# Side-chain changes in a nanobody against a SapC family protein

The starting design is a 125-residue nanobody modelled on a SapC family protein from Colwelliaceae. Its CDR3 lies across the target's strands, CDR2 meets a neighbouring strand and loop, and CDR1 reaches the N-terminus. All structures and binding outcomes here are computed, not measured.

Target sequence: MNIIPLSKHEHREYKVTSNTSFMHKRQFCEVNFSELRHAASNFPIFFIKDEATGQFCSVALFGLSADQNLFSHQDRWRAHYLPNASSEFPLYLLETADNSGKLSVFIDVDSQFVSTEEGQSLFELEGMNSEYLEQTLAQLRHNFEDEVATKEFLLVLLEKNLIKPWQVTLHFKDEKTHNIKGLYTIDELAFEQLSNNDIVELHQKDYLVAISAIIIAKEQMLSLVEIYNEQEDNAIIKINTCYK

Starting nanobody: QVQLVESGGGSVQAGGSLRLSCAASGKTSSIFTVGWFRQAPGKEREGVAALLTYNGRTYYADSVKGRFTVSLDNAKNTVYLQMNSLKPEDTALYYCAAATTFFRGLLNELTYSYWGQGTQVTVSA

Predicted starting complex, target first:
Amino acid sequence: MNIIPLSKHEHREYKVTSNTSFMHKRQFCEVNFSELRHAASNFPIFFIKDEATGQFCSVALFGLSADQNLFSHQDRWRAHYLPNASSEFPLYLLETADNSGKLSVFIDVDSQFVSTEEGQSLFELEGMNSEYLEQTLAQLRHNFEDEVATKEFLLVLLEKNLIKPWQVTLHFKDEKTHNIKGLYTIDELAFEQLSNNDIVELHQKDYLVAISAIIIAKEQMLSLVEIYNEQEDNAIIKINTCYK
Amino acid sequence: QVQLVESGGGSVQAGGSLRLSCAASGKTSSIFTVGWFRQAPGKEREGVAALLTYNGRTYYADSVKGRFTVSLDNAKNTVYLQMNSLKPEDTALYYCAAATTFFRGLLNELTYSYWGQGTQVTVSA
């Protein structure tokens, strides 16, 4: 992995091949506000807290353990929905080293999907952005803007006390257990007890559909277990959930 | 894939210093983030510090900011946690962790795929 700033002078000859195999072994990926109902129809949706900033993001869960993606098999994506984050690869929108908080576009020049030989050119001969690069940069910008919308959504949920820690214990046939920790979800009890004013506010912001989608998507944990048990001899026989 | 081994733990008086080391082996070029976590007796494991390998930027929990410093020696594939001005509440089992993909939760243990066995730090009053 060699992630460096994208430069039209240094990367003039670079090309990118598109392949969903980069999702392989990714246990989860960020999903943003605009895609929540599509993601929820395929995956469990949770929140992850950044302890350094106290900020949350929303994620789709693809696996029950590290480096597991139950939807990526033999270079095929086995779900109906492919998250928007997949269209950014191999580009990254990352903070620069100068602590300014500024973001720049980076590329992994060691990626097997980046070469000078095959794929979509990043730049034209005179150093102008290719159509492919312009589309990819537009997707990066869209995803960044959607991240802002996601932060706003999650701040309202926090203000209304609608986010709570969540964990699950998986019980295997061989009597071993595995705990999934560090996830957060909608506090359904708090959601049921919202005032009329809160419900109207959430409706006016178009947040009620998103909240409901996340609540329902927890049932997709059963889909993950089913897919896991089709592939593994040491089956999961029981799931216990625990709120903080 | 990636193996992590911590060392440098021990006992120290309050106000003292310790330096923890984390030796990485295996596919170390795949490491995007290195983190330090700690677990005090009877408490949940918490993030302490993180370092991004692509730009060297560091992040710290508020409880250790200004006292702890994380650094990386690429030549030795070794990550250090310099712990200064130690307090009794810093007593914990300290873990090194590595992530091979970027996620925003730099101090959230869920984002880390590889873990060491831990090294004990004890700070007496």
């Amino acid at each position: 992995m060699n992630i460096i700033p994208l430069s039209k002078h240094e990367h003039r000859e670079y090309k990118v091949t598109s392949n969903t195999s980069f999702m392989h072994k990714r246990q989860f990926c960020e999903v943003n506000f605009s895609e929540l109902r599509h993601a929820a129809s395929n995956f469990p949706i949770f929140f992850i807290k950044d302890e350094a900033t106290g900020q949350f993001c929303s994620v789709a869960l693809f696996g029950l353990s590290a480096d597991q993606n139950l939807f990526s098999h033999q270079d095929r994506w086995r779900a109906h929905y492919l998250p928007n984050a997949s269209s950014e690869f191999p580009l990254y929108l990352l903070e620069t080293a100068d602590n300014s908080g500024k973001l720049s576009v980076f590329i992994d020049v060691d990626s097997q999907f980046v070469s000078t030989e095959e794929g979509q050119s990043l730049f034209e001969l005179e150093g102008m952005n290719s159509e492919y690069l312009e589309q990819t940069l537009a997707q990066l910008r869209h995803n960044f803007e959607d991240e802002v919308a996601t932060k706003e959504f999650l701040l309202v949920l926090l203000e209304k006390n609608l986010i709570k820690p969540w964990q699950v214990t998986l019980h295997f046939k061989d009597e071993k257990t595995h705990n999934i920790k560090g996830l957060y979800t909608i506090d359904e009890l708090a959601f049921e007890q919202l005032s009329n004013n809160d419900i109207v506010e959430l409706h006016q912001k178009d947040y009620l559909v998103a909240i409901s989608a996340i609540i329902i998507a927890k049932e997709q944990m059963l889909s993950l277990v089913e897919i896991y048990n089709e592939q593994e001899d040491n089956a999961i026989i029981k799931i216990n959930t625990c709120y903080k | 894939q990636v193996q992590l081994v911590e060392s440098g733990g021990g006992s120290v008086q309050a106000g003292g210093s310790l330096r923890l080391s984390c030796a990485a082996s295996g596919k170390t070029s795949s490491i995007f983030t290195v983190g330090w976590f700690r677990q005090a007796p009877g408490k949940e494991r918490e993030g302490v510090a993180a370092l991004l390998t692509y730009n060297g930027r560091t992040y710290y929990a508020d409880s250790v900011k200004g006292r702890f410093t994380v650094s990386l020696d690429n030549a030795k594939n070794t990550v250090y946690l310099q712990m200064n001005s130690l307090k009794p509440e810093d007593t914990a089992l300290y873990y090194c962790a590595a992530a091979t993909t970027f996620f925003r939760g730099l101090l959230n243990e869920l984002t880390y795929s590889y873990w060491g066995q831990g090294t004990q730090v004890t700070v007496s009053a």

Numbering is sequential along each chain, not by an antibody scheme. In CDR3, binder F102, F103 and L110 supply hydrophobic contacts, while R104 pairs with target E30 and E147. In CDR2, binder Y54 rests against target L94 and F106, and R57 pairs with target E95. Each candidate is made from the best design so far, the incumbent, and compared with it.

## N108K

The N108K candidate is predicted to bind far more weakly than the incumbent. In CDR3, the asparagine lies against target I48 and hydrogen-bonds to the backbone of target G182. With lysine, no reliable complex emerges. A long, charged side chain probably fits poorly where a short amide serves.

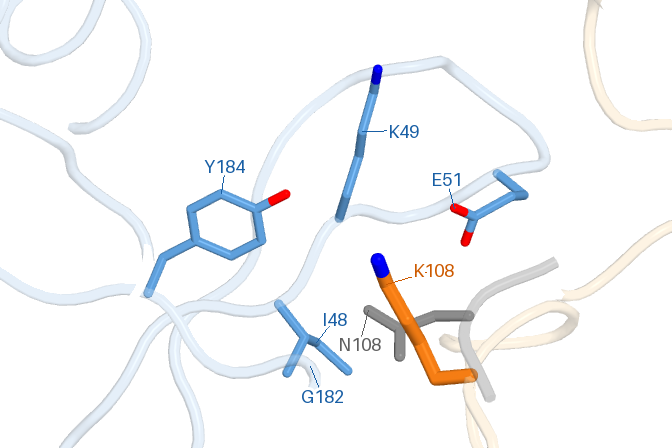
Binder N108K near target I48, K49 and G182, with the old side chain gray, the new one orange and target residues blue. In every panel, a dashed line is a polar contact in that particular model; some don't hold up in repeat predictions, and the text doesn't count them.

## S113M

S113M reduces predicted binding. This CDR3 serine hydrogen-bonds to target D67, which methionine only grazes. Binder F32 gains contact with target Y92, but that apparently does not repay the loss of a hydroxyl suited to a carboxylate.

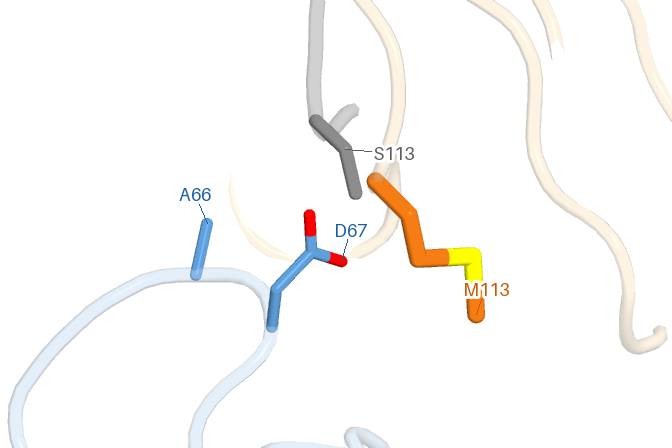
Binder S113M beside target A66 and D67.

## R57Y/Y114H

The R57Y/Y114H form is expected to perform worse than the incumbent. Tyrosine in CDR2 keeps hydrogen bonding to target N99 and adds contacts with target T96 and A97, but cannot reproduce arginine's salt bridge to target E95. In CDR3, H114 loses the tyrosine's marginal contact with target D67, and binder S113 loses its bond there too. Either loss could be responsible.

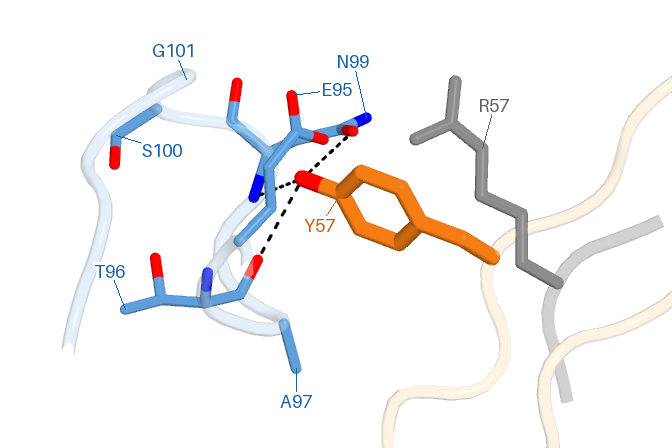
Binder R57Y with target E95, T96, A97 and N99.

## F102Y/L106Y

F102Y/L106Y behaves as an improved binder in the prediction and becomes the incumbent. Both changes are in CDR3. Y102 rests on target L94 just as phenylalanine does, and Y106, like leucine, only brushes target D50. The contacts do not explain the gain or assign it to either change.

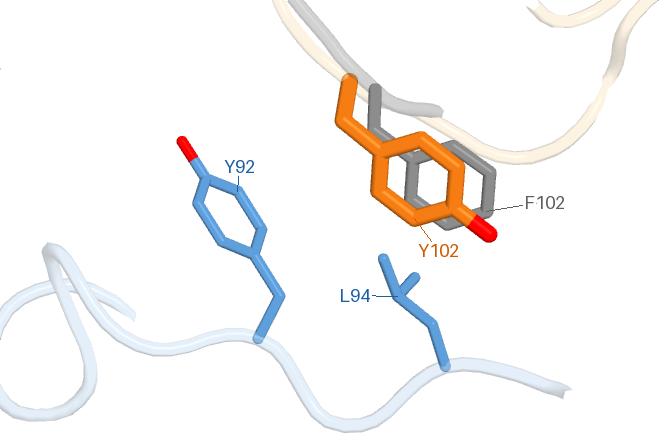
Binder F102Y beside target Y92 and L94.

## Y54M/L107R

If Y54M/L107R is introduced, predicted binding weakens sharply. Binder Y54 covers target L94 and F106 and hydrogen-bonds to the backbone of target E95, while L107 in CDR3 leans on target E51. The candidate has no trustworthy pose. Methionine lacks both ring and hydroxyl, a plausible cost, but the arginine may also be at fault, even beside a glutamate.

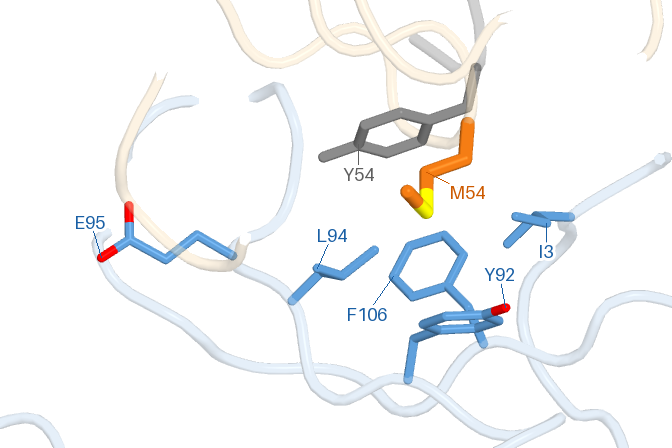
Binder Y54M among target I3, L94, E95 and F106.

## Y54N/G105D

Binding of Y54N/G105D is also predicted to be far weaker than the incumbent's. Again there is no dependable complex to inspect. Asparagine is probably too small and polar to cover the tyrosine's hydrophobic patch. In CDR3, G105 sits at the edge of contact with target K49 and D50, where an aspartate could be repelled by the latter. The effects cannot be separated.

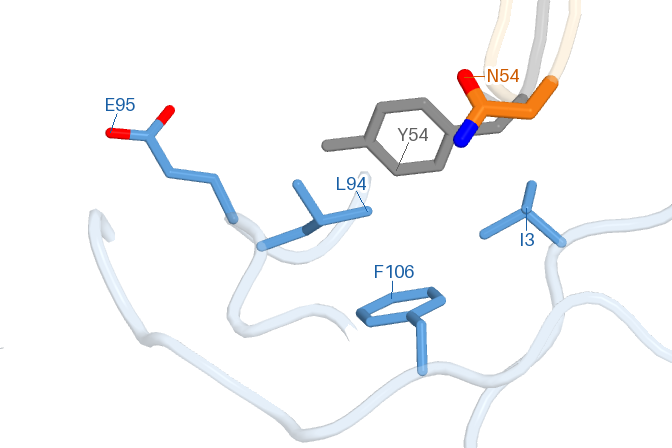
Binder Y54N, with the variant laid onto the earlier design's pose, near target I3, L94, E95 and F106.

## G105V

G105V boosts predicted binding and is carried forward. Where glycine offers almost nothing, valine nestles against target I48, D50 and C57, and binder L107 gains a main-chain hydrogen bond with target E51. Binder Y59 and T111 lose their contacts with target A52 and F28, respectively. This change comes alone, so it earns the credit, most likely by filling a small, partly hydrophobic space.

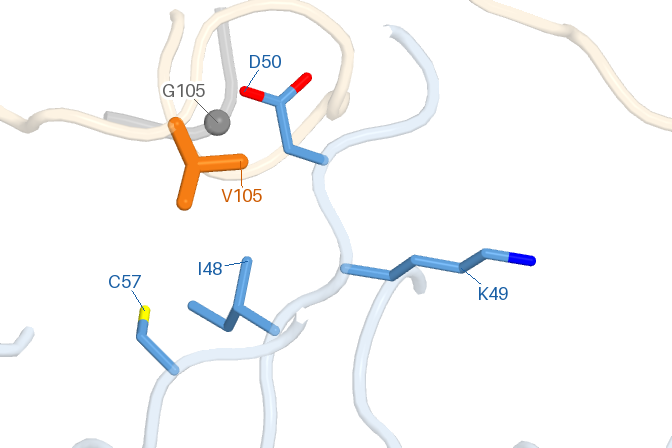
Binder G105V with target I48, K49, D50 and C57.

## R104H/N108I

The modelled R104H/N108I form performs far worse than the incumbent. Binder R104 forms a salt bridge with target E30 and touches target E147, while N108 now hydrogen-bonds to the backbone of target K49. The candidate finds no convincing pose. Histidine is shorter than arginine and mostly neutral, and isoleucine has no side-chain donor, so either could undermine CDR3.

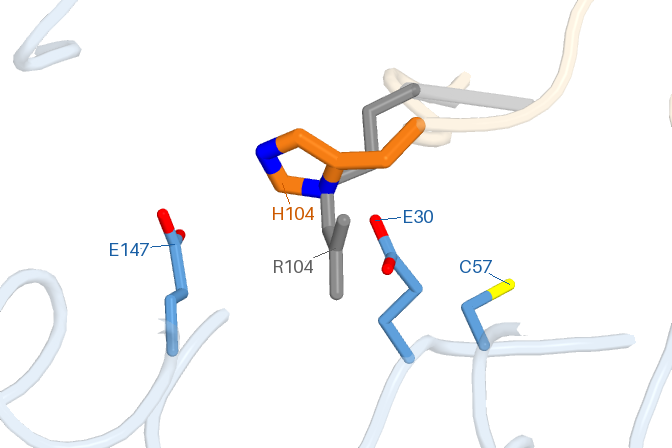
Binder R104H near target E30, C57 and E147.

## F103Y/Y106T

F103Y/Y106T is modelled as a stronger binder and takes over as incumbent. Phenylalanine contacts target F28, whereas Y103 also reaches target R26 and E30 and hydrogen-bonds to the F28 backbone. Binder T106 bonds through its own backbone to target D50, which the tyrosine only skims.

Elsewhere, the backbone of framework G47 bonds to target E51, binder Y54 reaches target I3, and binder R57 bonds to the backbone of target T96. The pair seems to seat the nanobody more closely, though neither change is isolated.

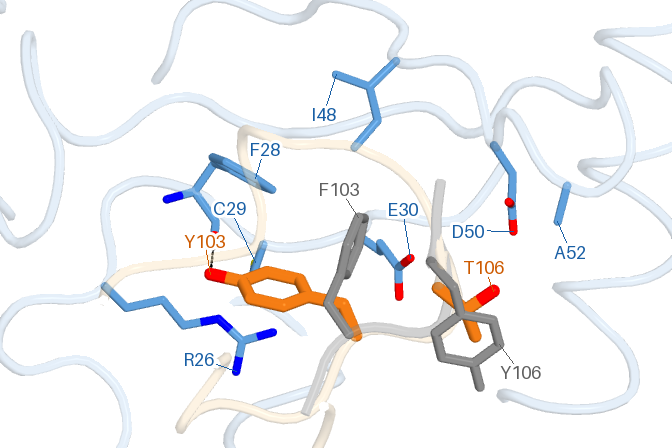
Binder F103Y/Y106T with target R26, F28, E30 and D50.

## Y59F/V105Y

With Y59F/V105Y, binding is expected to fall steeply. Locally, little looks amiss: F59 in CDR2 makes firmer contact with target A52, and Y105 meets target I48, D50 and C57 as valine does. However, its backbone bond to target E30 disappears, as do the bonds from binder G47 to target E51 and from binder R57 to target T96 and N99. The bulky ring may shift the nanobody, although Y59F could contribute.

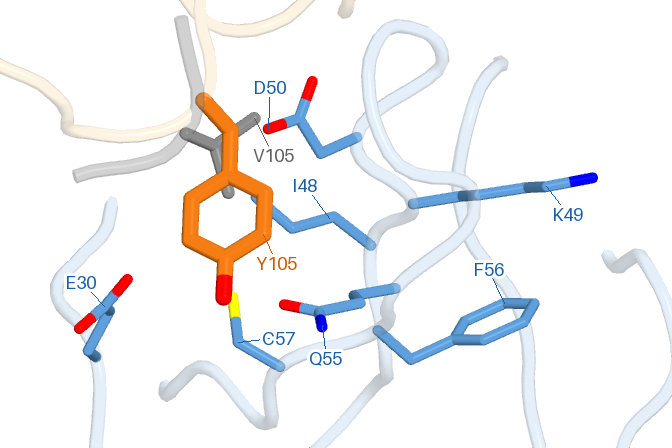
Binder V105Y among target E30, I48, D50 and C57.

## S29R/S30I

Predicted binding of S29R/S30I is on par with the incumbent's, and the pair is not kept. In CDR1, R29 retains serine's main-chain bond with target M1 and adds a salt bridge to target D110. Binder I30, like serine, hardly reaches target M1. A peripheral charge pair may gain little because it competes with water.

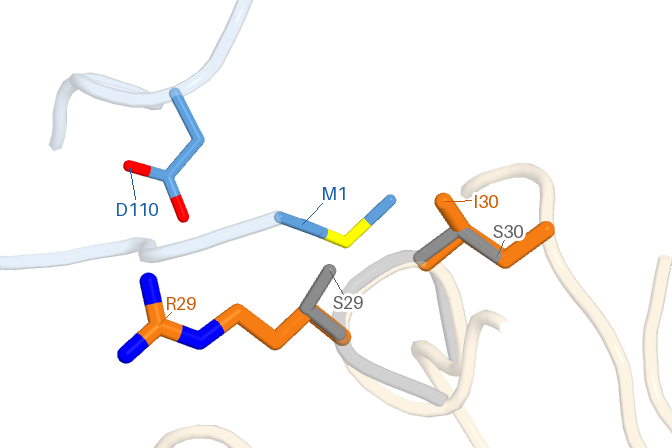
Binder S29R/S30I near target M1 and D110.

## T101G/Y112M

T101G/Y112M raises predicted binding, giving a new incumbent. The contacts do not show why. In CDR3, G101 gives up most of threonine's contact with target R26, and neither residue at binder position 112 engages the target consistently. Binder Y103 even loses its bond to the target F28 backbone, and V105 its contact with target C57. An effect on the loop's own conformation is possible but unproven.

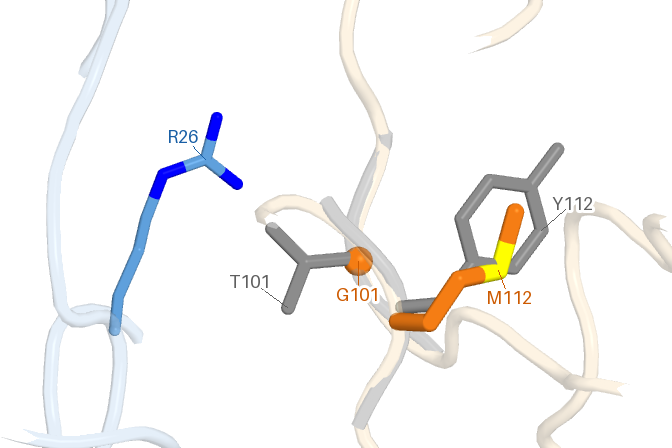
Binder T101G/Y112M, with target R26.

## G101D/Y102R

The G101D/Y102R form is computed to perform about as well as the incumbent, which stays. Binder D101 restores contact with target R26. R102 keeps tyrosine's backbone bond to that residue and its contacts with target Y92 and L94, and adds a salt bridge to target E147. Meanwhile, binder S29 moves from target M1 to N2 and D110, binder F32 leaves M1, and binder Y54 loses its bond to target E95. Gains and losses may cancel.

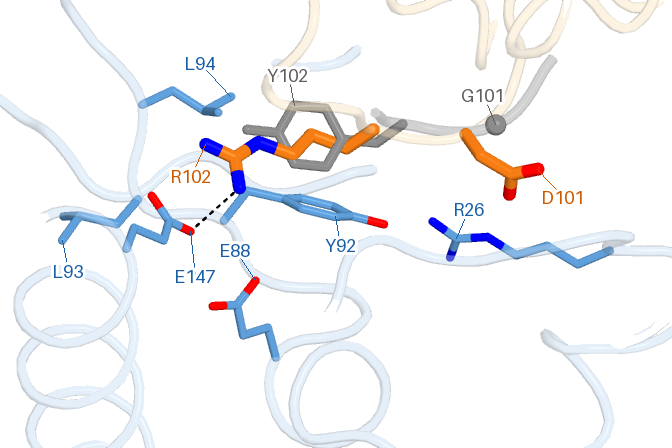
Binder G101D/Y102R with target R26, Y92, L94 and E147.

## V105A/L107W

V105A/L107W behaves as a severely compromised binder in the model. Alanine still touches target D50 and also meets I48, while tryptophan keeps leucine's contacts with target E51 and A52. However, hydrogen bonds to target D50 from the binder 107 backbone and the T106 side chain vanish, along with binder G47's bond to target E51. Shrinking one residue while enlarging another nearby may unsettle this stretch, but the blame cannot be divided.

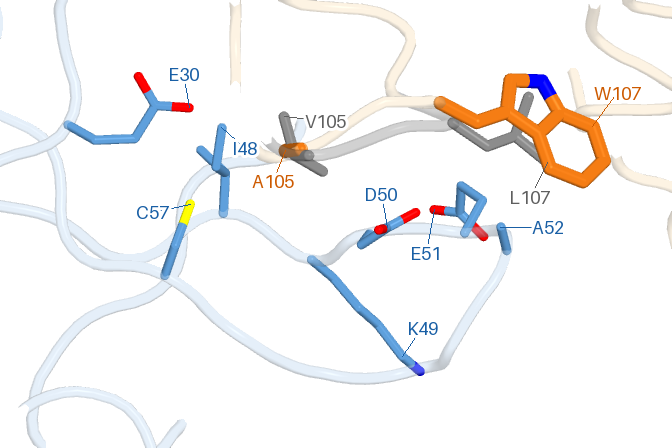
Binder V105A/L107W with target I48, D50, E51 and A52.

## The resulting design

The best design overall carries T101G/F102Y/F103Y/G105V/L106T/Y112M, all in CDR3. It has a confidently modelled interface and is predicted to bind far better than the start.

Final nanobody: QVQLVESGGGSVQAGGSLRLSCAASGKTSSIFTVGWFRQAPGKEREGVAALLTYNGRTYYADSVKGRFTVSLDNAKNTVYLQMNSLKPEDTALYYCAAATGYYRVTLNELTMSYWGQGTQVTVSA

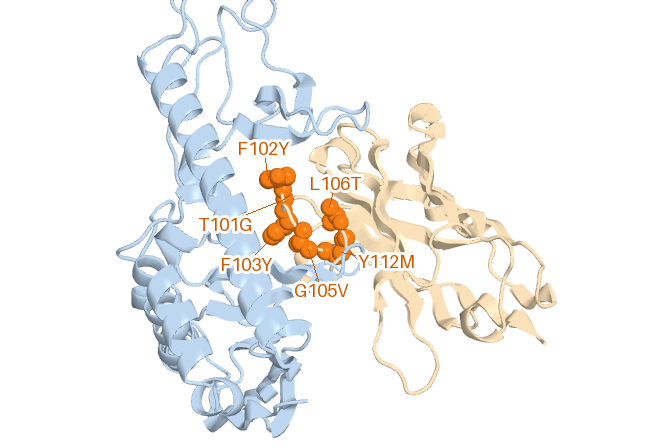
The final complex, with the target pale blue, the binder pale orange and side chains that differ from the start as orange spheres.

## What this target wants

The predictions favor a CDR3 that follows target R26 to E30 and I48 to A52 closely, with its backbone hydrogen-bonding to R26, E30, D50 and E51. The clearest single lessons are a compact hydrophobic valine at binder 105, asparagine over lysine at 108, and serine over methionine at 113, facing target D67.

Evidence from paired changes is less direct. In the binder, it favors tyrosine at 103 against target F28, threonine at 106 beside target D50, and leucine at 107. It also supports keeping Y54 on the target's hydrophobic patch of I3, L94 and F106, and R57 and R104 facing the target's glutamates. Binder 102 appears to accept either a ring or arginine's long chain against target L94.

The predictions argue against charge at binder 108 and, more tentatively, against large rings at 105 or 107 and removing the ring at 54. Extra salt bridges bring no net predicted gain in the candidates that add them, so preserving the close fit of CDR3 looks the better priority.